User: The target is the acyl carrier protein from Mycobacterium.

Target sequence: MSIRDRVRRYIIEDLKWPDEPSALTDDFSLIEGRVLDSIRVLSLVQFLESEYGIEVRDTEITSQHLDTLARIENYVTTKQAPQGQESG

Starting minibinder: MSAEEIKEKALEIIANAEEEEYEEVFEILKELLEEAKKIGPEAEREIRRLIAIFILMIEGALGDRVEEYKEEFFQ

Folding the sequences together gives this model.
Amino acid sequence: MSIRDRVRRYIIEDLKWPDEPSALTDDFSLIEGRVLDSIRVLSLVQFLESEYGIEVRDTEITSQHLDTLARIENYVTTKQAPQGQESG
Amino acid sequence: MSAEEIKEKALEIIANAEEEEYEEVFEILKELLEEAKKIGPEAEREIRRLIAIFILMIEGALGDRVEEYKEEFFQ
Repeated sequence: MSIRDRVRRYIIEDLKWPDEPSALTDDFSLIEGRVLDSIRVLSLVQFLESEYGIEVRDTEITSQHLDTLARIENYVTTKQAPQGQESG
Repeated sequence: MSAEEIKEKALEIIANAEEEEYEEVFEILKELLEEAKKIGPEAEREIRRLIAIFILMIEGALGDRVEEYKEEFFQ
């Protein structure tokens, strides 16, 4: 399952998103679209850390990383790759 | 206050903030951050995370002031 599909499911099922699942497209703004409030962003960050074994630094909590499913997938993929490419 | 009580208060204040209250909310978050520093670095990091989340959620209302708040809390 792709990262964006897993996160979409998490938002719908665990965060109890009440609208139609088809509205959560890969480029839909999670913040302007009111998909996420402050509590849900905290839950999402904790989910990403637990599910993907990454650390989300406070300086990385930005719209560039978290505002859409596509951005979240890119961010998580980058964090899962070895930082510096030579260490595992 | 315990680390858990500080986190719960910060979340509650952020979740209930109205736009006209944002400056007051940031002042309260500064006080909570100082309390978290007394507990330890993990508690401090948790409050800074919540502050980052708050800035993210309200950046449209903050406009150009977003960078001022980020520099105050994360520099």

All structures and binding outcomes here are computed predictions, not measurements. What does A15S+L56M do to the binder?

Expert: This mutant is predicted to bind better and becomes the running best. In the binder's third helix, Leu56 lies against the target's Ile31, Thr62 and Ser63. Met56 keeps these and also reaches Val41, Ile61 and Leu66, so its long, flexible side chain may fit this largely hydrophobic patch more fully. In the first helix, Ser15 grazes the target's Ser38 and Ile39, where Ala15 had no lasting contact. The contacts point toward Met56, but neither edit is tested alone.

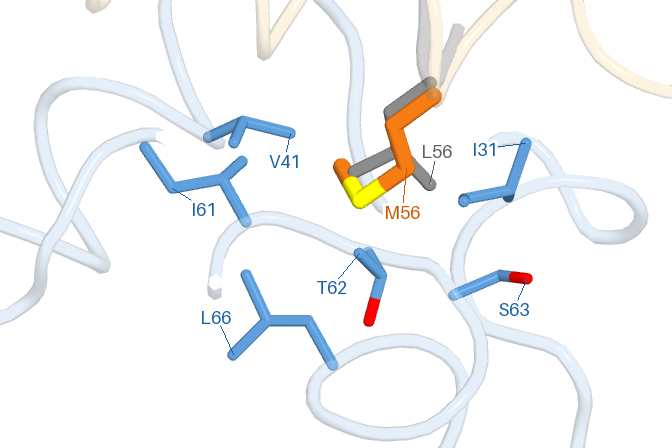
L56M near the target's Ile31, Val41, Ile61 and Leu66, with the old side chain gray, the new one orange and target residues blue. Only one of the repeated predictions is pictured each time, with dashes for its possible hydrogen bonds; a bond that most other predictions lack is treated as absent in the text.

User: What about K7R+A52K?

Expert: It ranks far lower, and the model cannot place it on the target with confidence. Before the edits, the binder's Lys7 only brushes the target's Leu42 and Gln46, while Ala52 sits against Asp58 and Ile61. A long, charged lysine may not fit where alanine's methyl group does, though K7R could contribute too.

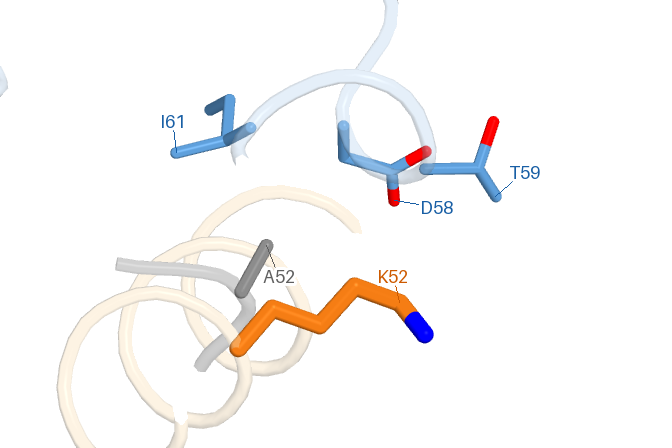
A52K with the target's Asp58, Thr59 and Ile61.

User: And L11A+L50F?

Expert: The pair is predicted to bind far worse. Shortening the binder's Leu11 keeps its contact with the target's Ile39 but gives up Ser38. Phe50 spreads beyond Leu50's partner, the target's Leu42, to Ser38 and Ile39. Meanwhile the binder's Glu59 loses its hydrogen bond to Ser63, and Met56 loses Val41, suggesting that this redistribution of bulk shifts the third helix.

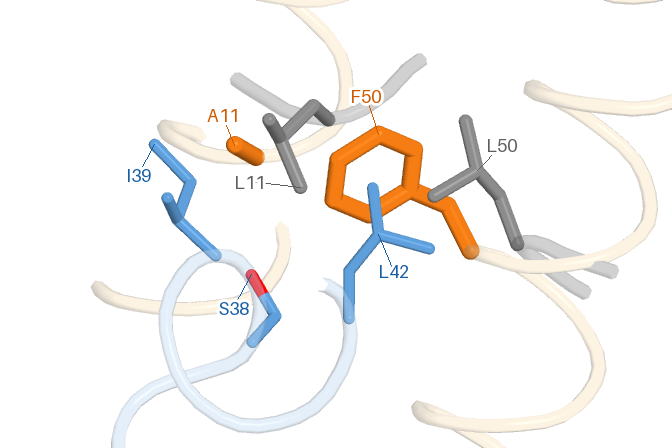
L11A+L50F with the target's Ser38, Ile39 and Leu42.

User: How does Q75N fare?

Expert: It ranks about the same, so the running best stands. At the binder's C-terminus, neither glutamine nor the shorter asparagine holds a stable contact with the target.

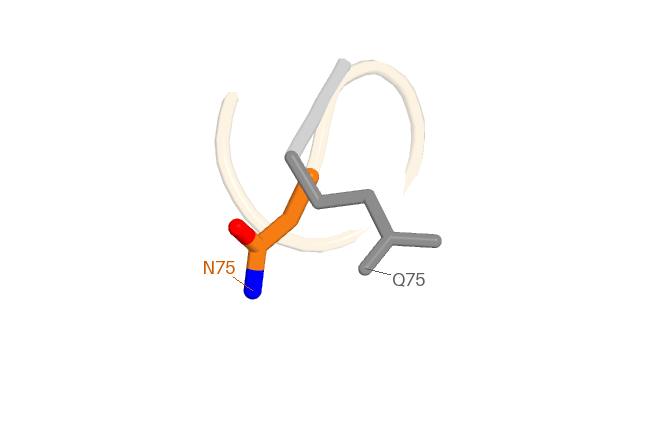
Q75N, with no target residue near enough to draw.

User: What happens with M56K?

Expert: The mutant is far less likely to bind, by the model, and has no reliable docked structure. Lysine is about as long as methionine but ends in a charge. Burying that charge among the target's Ile31, Val41, Ile61 and Leu66 would be costly, which probably explains the drop.

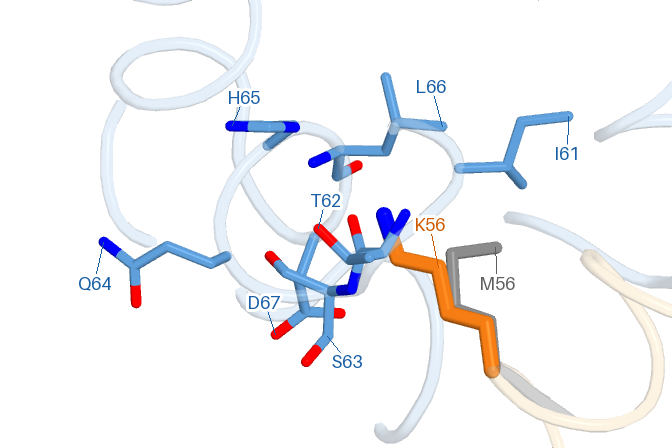
M56K laid onto the earlier design's pose, with the target's residues from Ile61 to Asp67.

User: And R48Y?

Expert: Its rank is essentially unchanged, and the edit is not kept. The binder's Arg48 only skims the target's Asp58 in the running best, and Tyr48 does likewise. The binder's Arg49 gains a salt bridge to Asp58, perhaps covering for the missing charge.

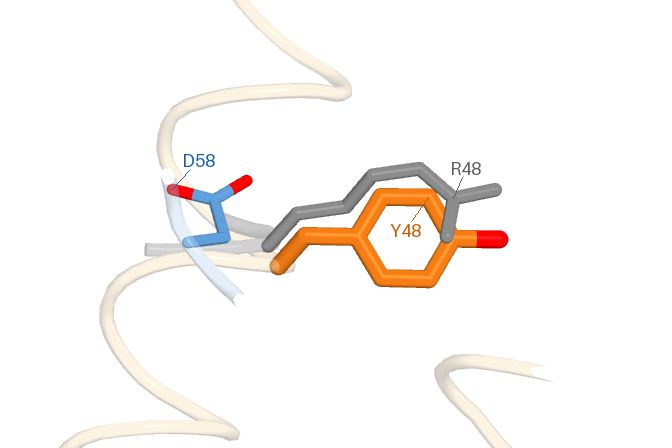
R48Y beside the target's Asp58.

User: What does R49S+L50M do?

Expert: This one ranks worse. The binder's Arg49 lays its long side chain against the target's Leu42 and Ile61, forms a salt bridge with Glu49 and hydrogen-bonds to the Val56 backbone. Little Ser49 merely grazes Asp58 and Ile61. Met50 also has less contact with the target's Leu42 than Leu50 does, so either edit could be costly.

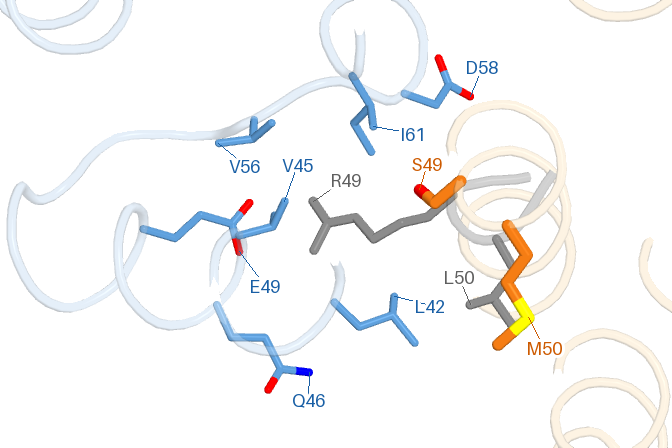
R49S+L50M with target residues including Leu42, Glu49, Val56 and Ile61.

User: How about I14S?

Expert: Predicted binding is worse. The binder's Ile14, in the first helix, rests against the target's Ser38, and Ser14 makes no lasting contact. Isoleucine's nonpolar bulk seems useful even opposite a polar residue, and it may also support the binder's own helix packing.

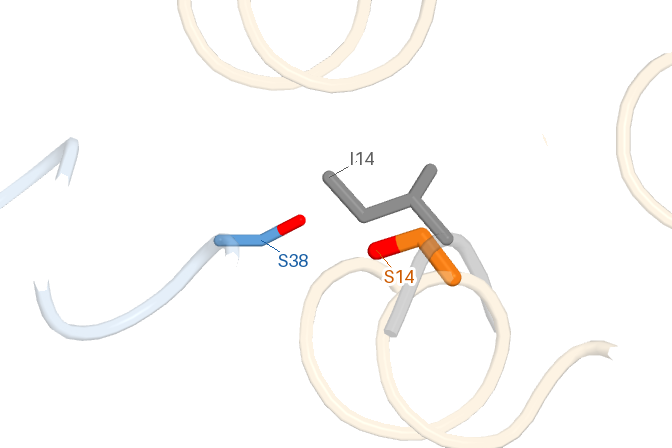
I14S near the target's Ser38.

User: And R49Q+E59Q?

Expert: It ranks lower. The binder's Gln49 preserves the hydrogen bond to the target's Val56 backbone and the contact with Ile61, but loses Leu42 and the salt bridge to Glu49. Gln59 hydrogen-bonds to the target's Ser63 just as Glu59 does. Losing arginine's charge and reach is the likelier cause, in line with the Ser49 mutant, though both carry a second edit.

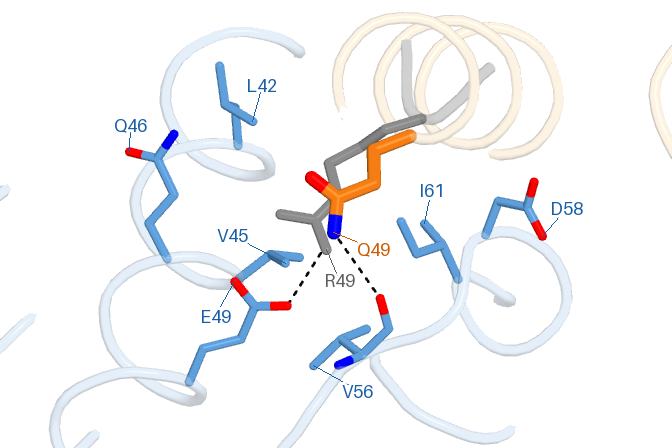
R49Q with target residues including Leu42, Glu49, Val56 and Ile61.

User: What comes of F74L?

Expert: This mutant is more likely to bind, by the model, and becomes the running best, carrying A15S+L56M with it. In the binder's C-terminal tail, Phe74 contacts the target's Asp58 and Thr59, whereas Leu74 keeps only Asp58. The contacts do not explain the gain, although a smaller side chain might sit more easily against this polar surface.

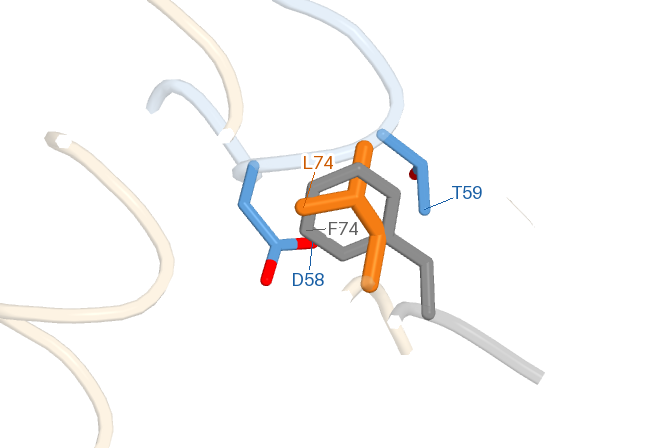
F74L with the target's Asp58 and Thr59.

User: What about L50Y?

Expert: It ranks far worse. Tyr50 meets the target's Leu42 as Leu50 does, but the binder's neighboring Arg49 loses its own contact there. With the edit isolated, and the Phe50 mutant also faring poorly, an aromatic ring appears too bulky for this spot.

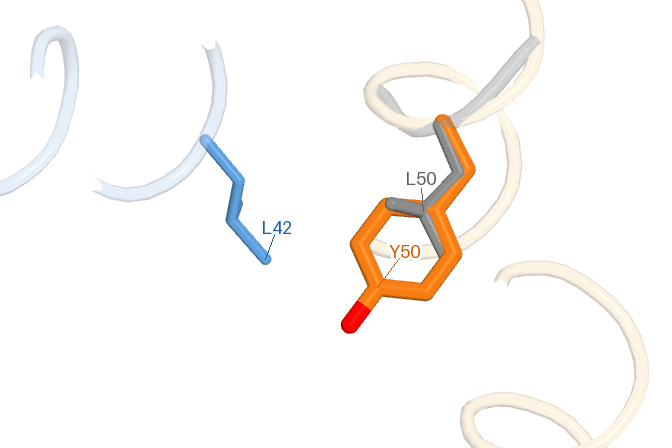
L50Y against the target's Leu42.

User: And R45H+R48H?

Expert: Together they are predicted to bind far worse. The binder's Arg45 loses its salt bridge to the target's Glu55, and both histidines only brush Asp58, which Arg48 lies against in the running best. The binder's Leu74 also loses Asp58. Histidine is shorter and mostly uncharged, so it plausibly suits this acidic stretch poorly, even though Arg49 picks up a salt bridge to Asp58.

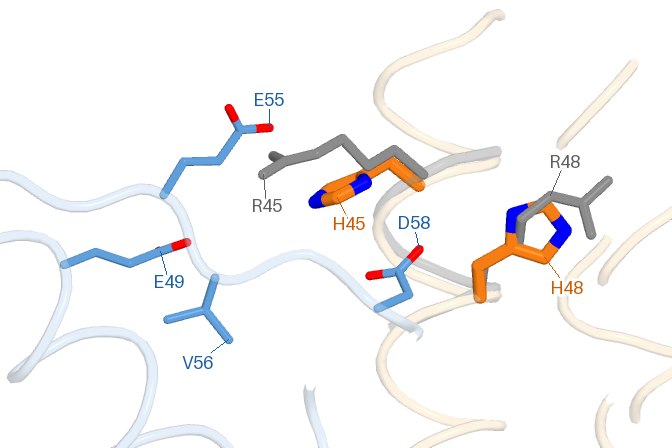
R45H+R48H with the target's Glu49, Glu55, Val56 and Asp58.

User: How does R45A+Q75L do?

Expert: The model finds it less likely to bind. The binder's Ala45 cannot reach the target, so the salt bridge to Glu55 disappears, and Arg48 slips from Asp58. At the tail, Gln75 grazes the target's Asp58 and Thr59, and Leu75 only Thr59. Since that contact is marginal, the loss of Arg45 is the more plausible cause.

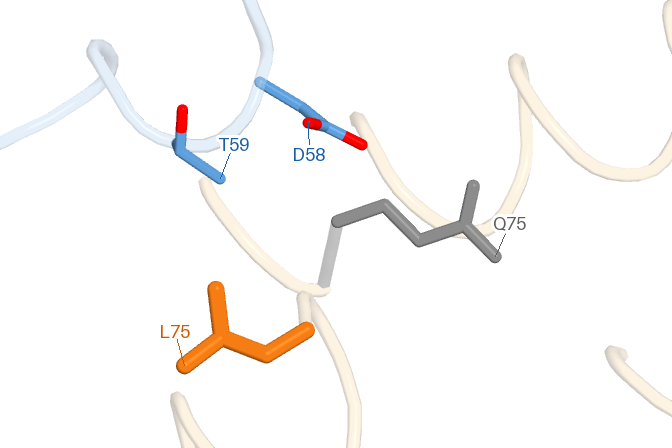
Q75L near the target's Asp58 and Thr59.

User: What about I14Q+R48K?

Expert: This mutant ranks far lower. The binder's Gln14 keeps Ile14's contact with the target's Ser38 and adds a hydrogen bond, but Lys48 only skims Asp58, and Met56 loses Val41. The blame cannot be divided, though the result fits I14S in suggesting that position 14 prefers a nonpolar side chain.

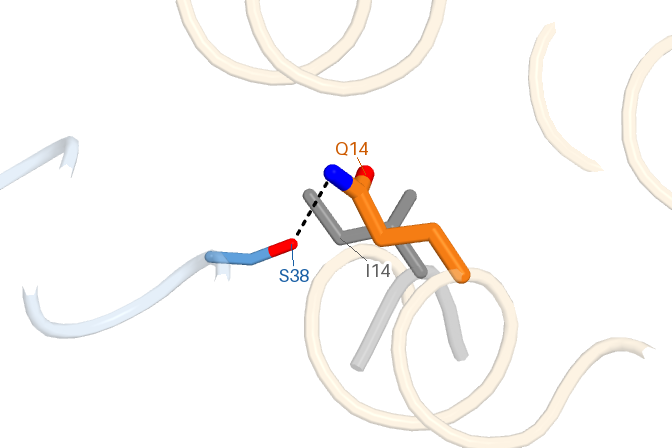
I14Q beside the target's Ser38.

User: And I53Y+M57Y?

Expert: Binding is predicted to be far worse. The binder's Ile53 nestles among the target's Ser38, Val41, Leu42 and Ile61; Tyr53 gives up Leu42 and Ile61 and reaches Asp37. Tyr57 just grazes the target's Ile31, where Met57 lies against both Ile31 and Asp37. The binder's Ile14, Ala52 and Met56 lose contacts too, as if the rings crowd the center of the interface.

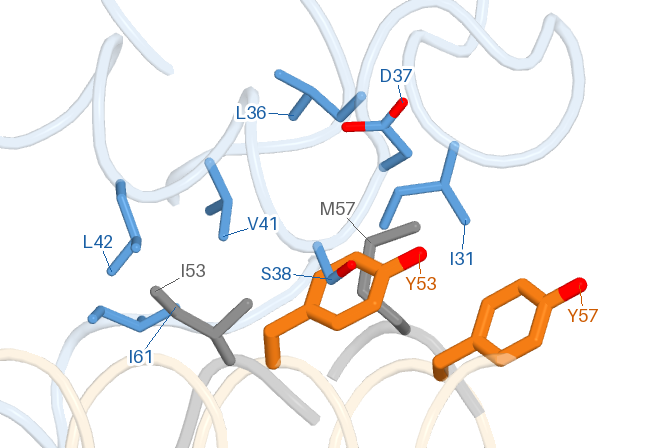
I53Y+M57Y with target residues including Ile31, Asp37, Val41, Leu42 and Ile61.

User: What does M57L+L74F do?

Expert: It ranks worse. The binder's Leu57 keeps Met57's contacts and adds the target's Leu36, Ser38 and Val41, while Phe74 regains Thr59. Wider contact does not bring a better rank here. Since L74F reverses a favorable edit, it could account for the decline, leaving the effect of M57L unresolved.

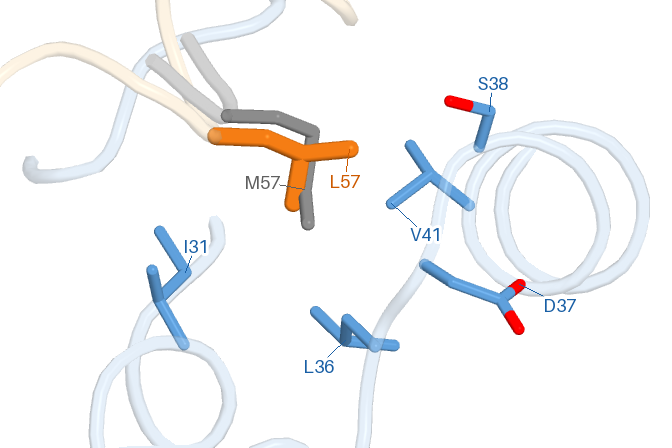
M57L with the target's Ile31, Leu36, Asp37, Ser38 and Val41.

User: Which design is best overall, and what does this target want from a binder?

Expert: The best carries A15S+L56M+F74L. It ranks far higher than the start, and its interface is modelled with confidence.

Final sequence: MSAEEIKEKALEIISNAEEEEYEEVFEILKELLEEAKKIGPEAEREIRRLIAIFIMMIEGALGDRVEEYKEEFLQ

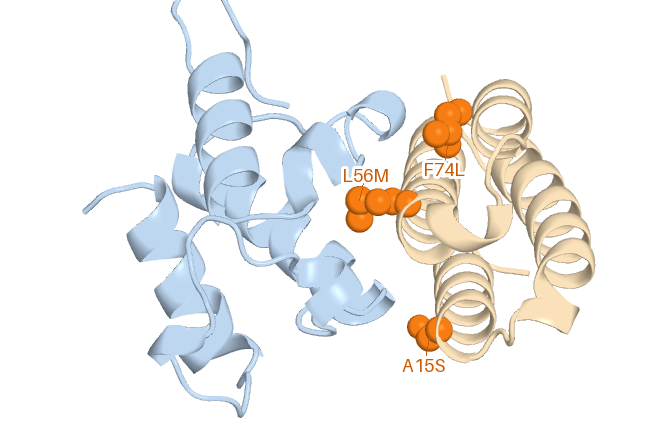
The final complex, with the target pale blue, the binder pale orange and side chains that differ from the start as orange spheres.

The predictions favor a binder whose third helix presents nonpolar, nonaromatic side chains to the target's Ile31, Val41, Leu42, Ile61 and Leu66. That means leucine at 50, a small alanine at 52, isoleucine at 53 and methionine at 56, with methionine retained at 57. From the first helix, Leu11 and Ile14 cover the target's Ile39 and Ser38.

At the acidic edge, they favor the binder's Arg45 for the target's Glu55, and its Arg49 for the target's Glu49 and Val56 backbone. The binder's Glu59 supplies a hydrogen bond to Ser63, and leucine is preferred to phenylalanine at 74. Position 48 tolerates tyrosine, and 75 tolerates asparagine.

The clearest things to avoid, by the model, are lysine at 56, tyrosine at 50 and serine at 14. Paired edits also argue, less firmly, against lysine at 52, aromatic rings at 53 and 57, and giving up the arginines at 45 and 49.